Client: How does a binder cover a helical surface where greasy side chains lie among hydroxyls, charges and exposed backbone, without stranding polar groups away from water? My target is the ferritin-like metal-binding protein YciE.

Target sequence: MSQLNLETPEDLLRFQLRTAMTMEEDSLAALGELSEAAQSPDIKKLFRHHADETKEQIENLKKVFQLLEVPESTAASPSTKGISKQAESLIARSAPALRDQVTLSAALGNEHYEMAAYEGLILPVTAMGATEALKLLEANREQEVHTSEELSTRLKELVG

Starting minibinder, 85 residues: SSGRIMTKAEYVEEFDQIFERMKDVIENDGDTTLADILLNTLFLIPDLFYYDHGDDPDVEDILDYFMDKVFQLMALLTDLVYFRR

Consultant: That depends on matching side chains to their surroundings, here mainly along the binder's second and third helices. All structures and binding effects come from evaluating computer-modelled interfaces, and none is measured.

Client: With the starting design as the running best, what do Asp55Phe, in a loop, and Thr78His, in helix 3, do?

Consultant: They leave predicted binding about the same, so neither is kept. Binder Asp55 only grazes target Met1, and phenylalanine finds no lasting partner. At position 78, threonine and histidine both rest against target Leu108.

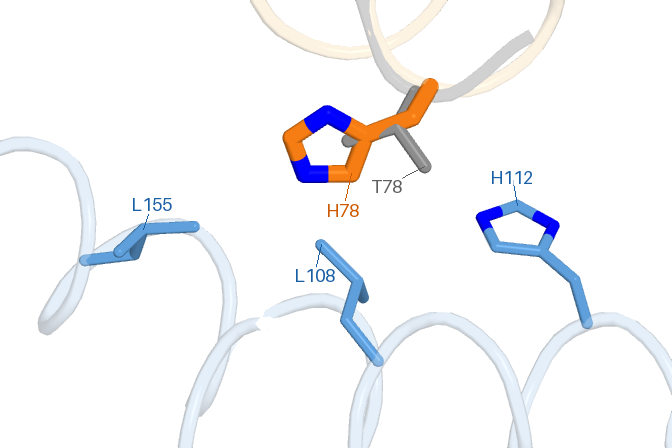
Thr78His near target Leu108, His112 and Leu155, with the old side chain gray, the new one orange and target residues blue. In every panel, a dashed line is a polar contact in that particular model; the text goes by what most predictions agree on, which may be fewer bonds.

Client: What about Asp47Ser in helix 2 with Phe71Met in helix 3?

Consultant: This variant is predicted to weaken binding greatly. Binder Asp47 hydrogen-bonds to target Ser77 and to both the side chain and backbone of Ser79. Serine keeps only the contact with target Phe15. Methionine preserves position 71's contacts with target Ile83 and Gln86, so the lost hydrogen bonds are the likelier cause, though neither mutation is isolated.

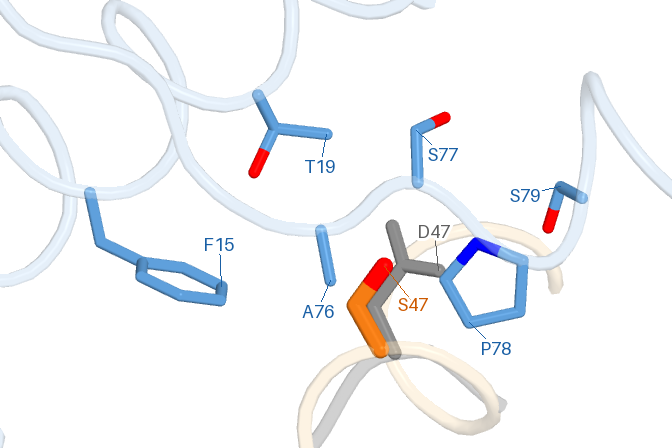
Asp47Ser with target Phe15, Ser77 and Ser79.

Client: And Asp47Tyr with Phe83Tyr, near the end of helix 3?

Consultant: The pair underperforms badly in silico. No reliable bound arrangement emerges, so the new contacts are unknown. Binder Phe83 only brushes target Lys156 beforehand, which points suspicion at position 47, where a bulky ring probably cannot replace a carboxylate among the target's serines.

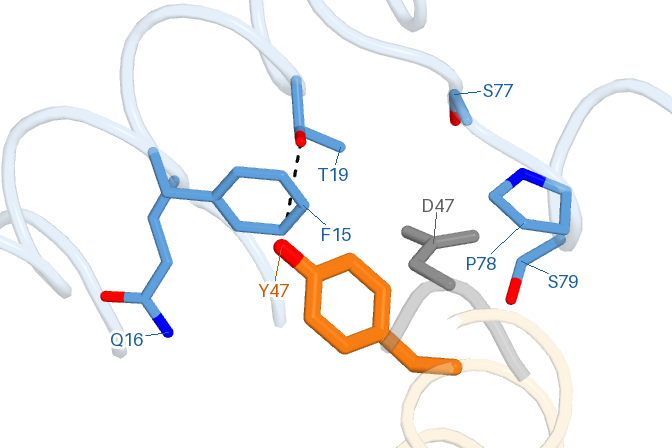
Asp47Tyr with target Phe15, Gln16, Ser77 and Ser79.

Client: Suppose Phe83Tyr comes with Leu44Phe, in helix 2.

Consultant: That is predicted to impair binding severely. Binder Leu44 lies against target Leu12, Phe15 and Gln16, and phenylalanine loses Leu12. Binder Tyr83 has no stable contact. A branched side chain may fit this patch better than a flat ring, but Phe83Tyr could share the blame.

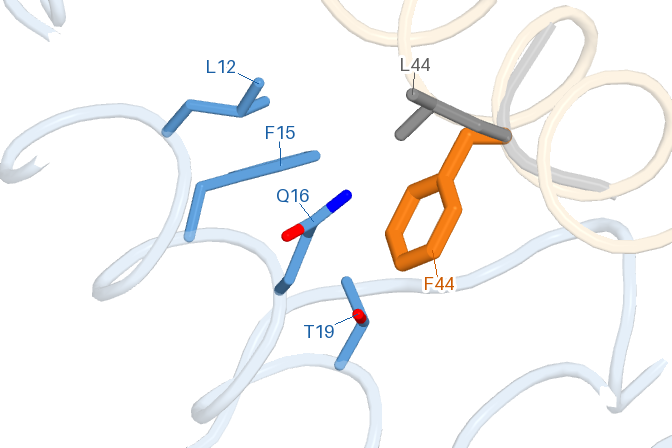
Leu44Phe beside target Leu12, Phe15 and Gln16.

Client: What does Asp52Asn, in helix 2, do alone?

Consultant: It is predicted to improve binding, and the variant becomes the running best. Neither side chain holds a steady target contact, so the explanation is unclear. Elsewhere, binder Ile5, Tyr50 and Tyr51 gain contacts with target Asn5, Ala76 and Leu6 respectively, while Tyr51 loses its hydrogen bond to the Ala76 backbone. Removing a charge may help the target's N-terminal stretch settle against the binder.

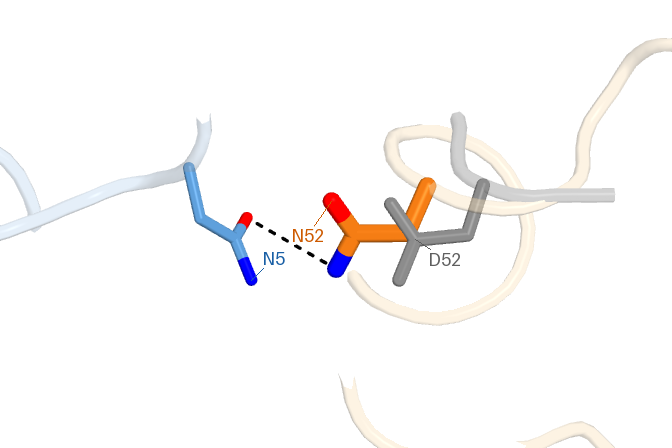
Asp52Asn near target Asn5.

Client: On that background, how about Ser2Ile in the opening loop and Met67Asn in helix 3?

Consultant: This variant underperforms the running best in silico. Position 2 goes from no stable contact to skimming target Glu7. Binder Met67 covers target Ser79 and Gly82, whereas asparagine reaches only Gly82, and binder Phe71 loses target Gly82 and Ile83. A short amide probably covers this shallow surface less well.

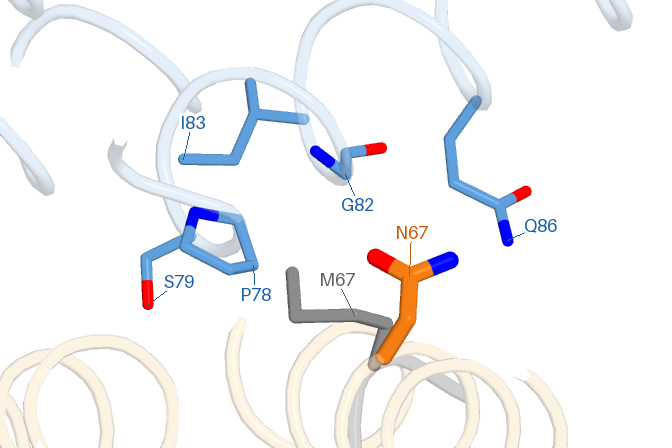
Met67Asn with target Ser79, Gly82 and Ile83.

Client: What happens with Leu48Gly and Tyr51Arg, both in helix 2?

Consultant: They are predicted to weaken binding sharply, and the binder cannot be placed with confidence. In the running best, both residues touch target Phe15, and Tyr51 also meets target Leu6. Glycine removes a side chain and tends to loosen helices, while arginine brings charge to a greasy patch. Either could be responsible.

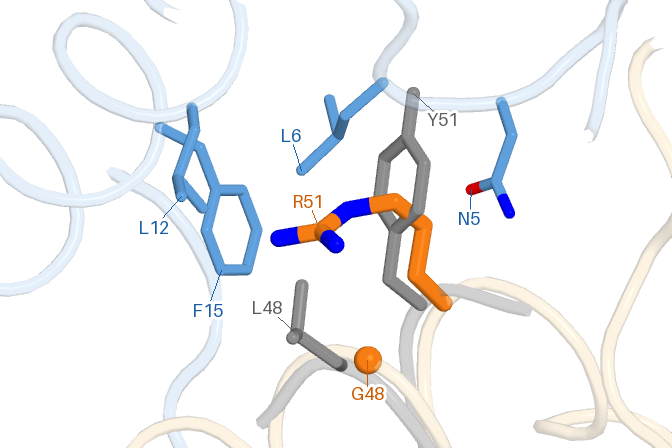
Leu48Gly and Tyr51Arg laid onto the earlier design's pose, near target Leu6, Leu12 and Phe15.

Client: And Leu48Tyr by itself?

Consultant: In silico it underperforms by a wide margin. Tyrosine keeps target Phe15 and adds Leu6 and Leu12, while binder Ile5 loses target Asn5. Those contacts don't explain so large a drop. The ring may crowd the patch or bury its hydroxyl unpaired, so touching more residues need not mean fitting better.

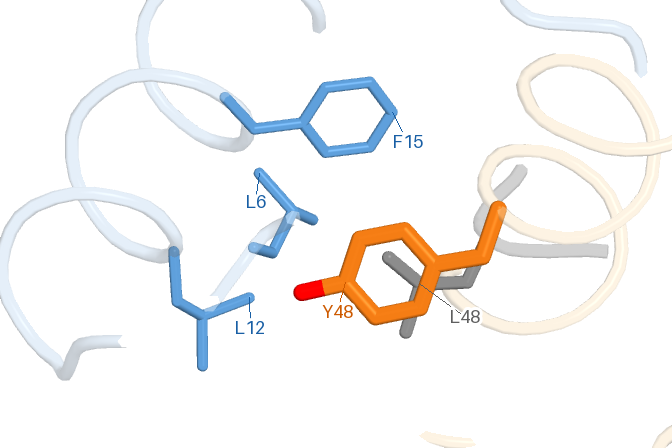
Leu48Tyr among target Leu6, Leu12 and Phe15.

Client: How do Pro46Leu in helix 2 and Met74Lys in helix 3 fare?

Consultant: Together they are predicted to impair binding greatly. Leucine firms up proline's faint contact with target Pro78. Lysine stays against target Gly109, as methionine does, and hydrogen-bonds to its backbone. However, binder Met67 loses target Ser79, and binder Leu77 loses target His112. Plausibly, the new bond cannot repay stripping water from lysine's charge, though the pairing leaves that uncertain.

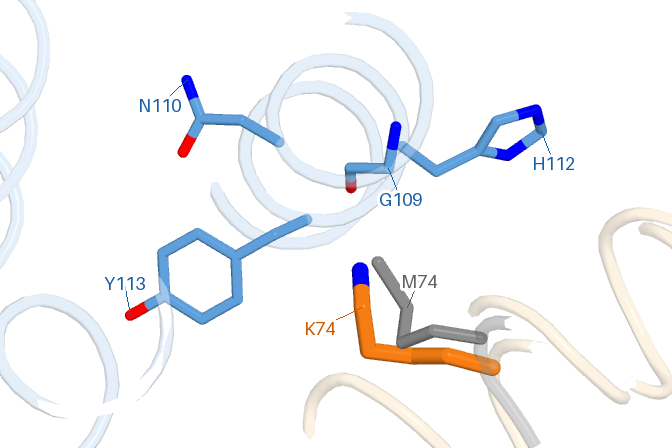
Met74Lys with target Gly109, His112 and Tyr113.

Client: What about Ile5Val, in the opening loop, with Asn52Tyr?

Consultant: Predicted binding is essentially unchanged, so the running best stands. Unlike asparagine, tyrosine hydrogen-bonds to target Asn5 and the Leu6 backbone, and the backbone of binder Gly3 also bonds to Asn5. The shorter valine largely gives up isoleucine's contact with that residue. These changes may cancel, or each may matter little.

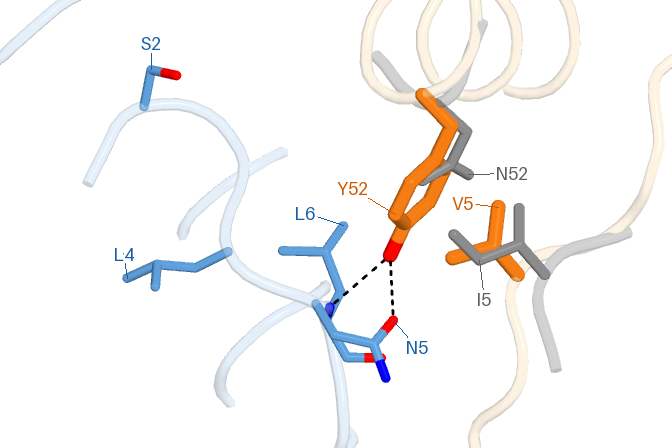
Asn52Tyr and Ile5Val near target Leu4, Asn5 and Leu6.

Client: And Asp36Asn with Leu44Asn, both in helix 2?

Consultant: That combination is predicted to weaken binding. Position 36 only skims target His112 and Ala116 with either residue. Binder Asn44 loses target Leu12 and Phe15 and scarcely reaches Gln16, so lost hydrophobic packing is the likelier explanation.

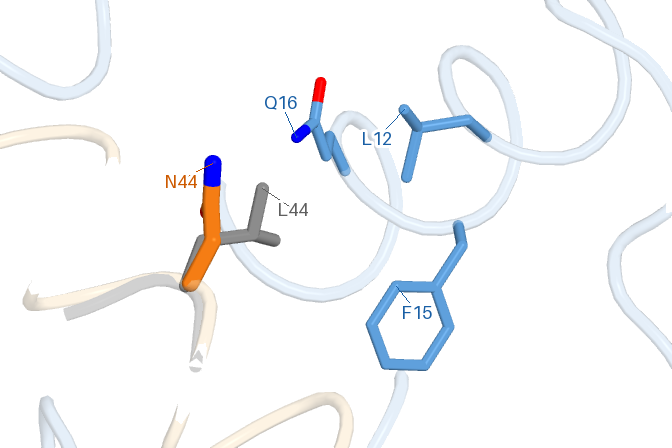
Leu44Asn beside target Leu12, Phe15 and Gln16.

Client: What do Met67Gln and Leu77Ile do in helix 3?

Consultant: The variant underperforms in silico. Glutamine, like asparagine at this position, keeps target Gly82 but loses Ser79. Isoleucine, which branches closer to the backbone, loses leucine's contact with target His112. Both losses may contribute.

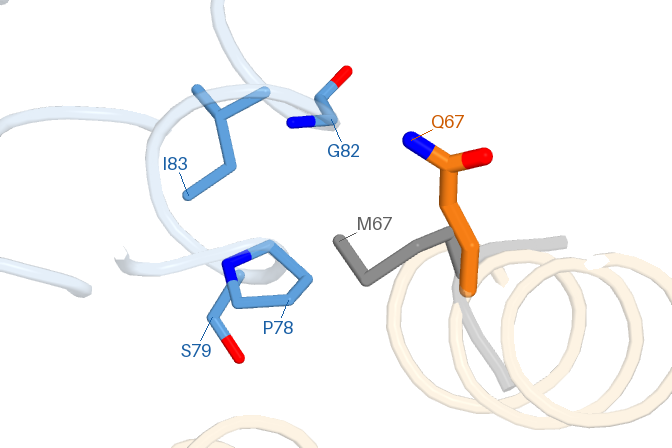
Met67Gln with target Ser79 and Gly82.

Client: In the same helix, how about Leu63Gly with Met67Arg?

Consultant: These are predicted to impair binding severely, and no dependable pose is found. In the running best, binder Leu63 covers target Pro78, and binder Met67 covers target Ser79 and Gly82. Removing one nonpolar side chain and charging the other probably disrupts that cover.

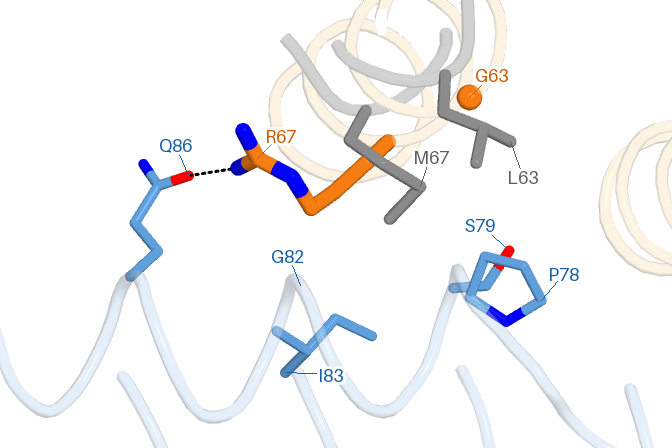
Leu63Gly and Met67Arg near target Pro78, Ser79 and Gly82.

Client: What comes of Pro46Tyr in helix 2 with Phe71Leu in helix 3?

Consultant: This variant outperforms the running best in silico and replaces it. Tyrosine lies against target Pro78 and Ser79, which proline hardly reaches. Leucine keeps target Gln86 but gives up Gly82 and Ile83. Among other shifts, binder Phe43 loses a backbone hydrogen bond to target Ser79, and binder Asp36 settles against target Ala116 and Glu119. Aromatic rings often sit well on proline, and replacing the binder's own proline may steady its helix, but neither mutation can be credited alone.

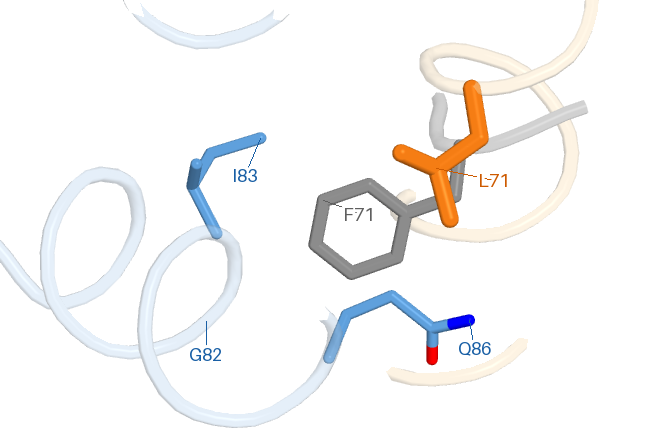
Phe71Leu with target Gly82, Ile83 and Gln86.

Client: From there, what about Asp36Tyr with the loop mutation Gly54Asp?

Consultant: They are predicted to strengthen binding, and both are kept. Binder Asp36 forms a salt bridge with target Arg141 but sits close to the negative Glu119. Tyrosine gives up that bridge, hydrogen-bonds to target His112 and spreads across His112, Met115, Ala116 and Glu119. Position 54 goes from no steady contact to grazing target Met1. Broader packing and relief of repulsion at position 36 are plausible reasons, though its effect is not isolated.

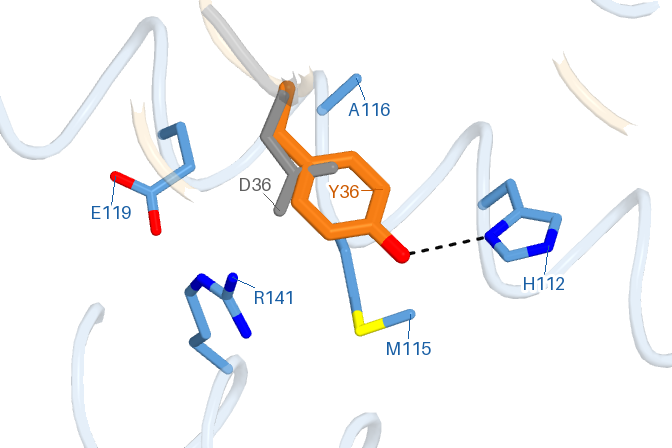
Asp36Tyr with target His112, Met115, Ala116, Glu119 and Arg141.

Client: Which design is best overall?

Consultant: The one carrying Asp36Tyr, Pro46Tyr, Asp52Asn, Gly54Asp and Phe71Leu. It far outperforms the start in silico, and its interface is modelled with confidence.

Final sequence: SSGRIMTKAEYVEEFDQIFERMKDVIENDGDTTLAYILLNTLFLIYDLFYYNHDDDPDVEDILDYFMDKVLQLMALLTDLVYFRR

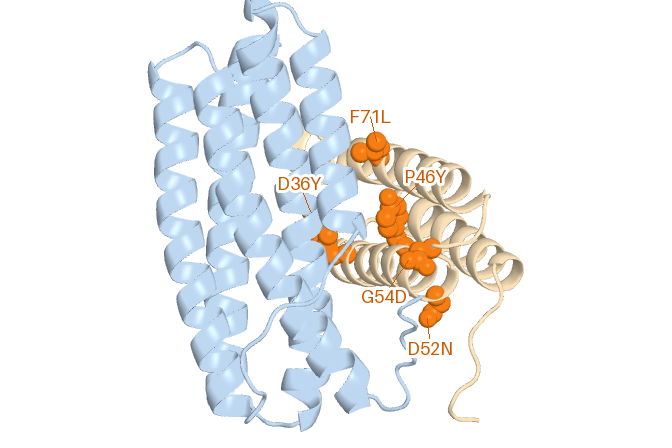
The whole final complex, with the target pale blue, the binder pale orange and side chains that differ from the start as orange spheres.

Client: So what does this target want from a binder?

Consultant: The predictions favor a compact polar anchor surrounded by fitted nonpolar side chains. Binder Asp47 supplies the anchor at target Ser77 and Ser79. Binder Leu44, Leu48 and Tyr51 cover the patch around target Phe15, while binder Met67, Met74 and Leu77 cover target Gly82, Gly109 and His112. Binder Phe43 spans target Ser79, Ile83 and Tyr113, though no variant tests it. Tyrosines at binder positions 36 and 46 are favored alongside their partner mutations, as is a neutral residue over aspartate at 52.

They argue against replacing Asp47, putting rings in place of the leucines at 44 and 48, shrinking the nonpolar side chains at 44, 48 and 63, and placing polar or charged groups at 67 and 74. Only Asp52Asn and Leu48Tyr appear alone, so the other preferences are inferred from paired mutations.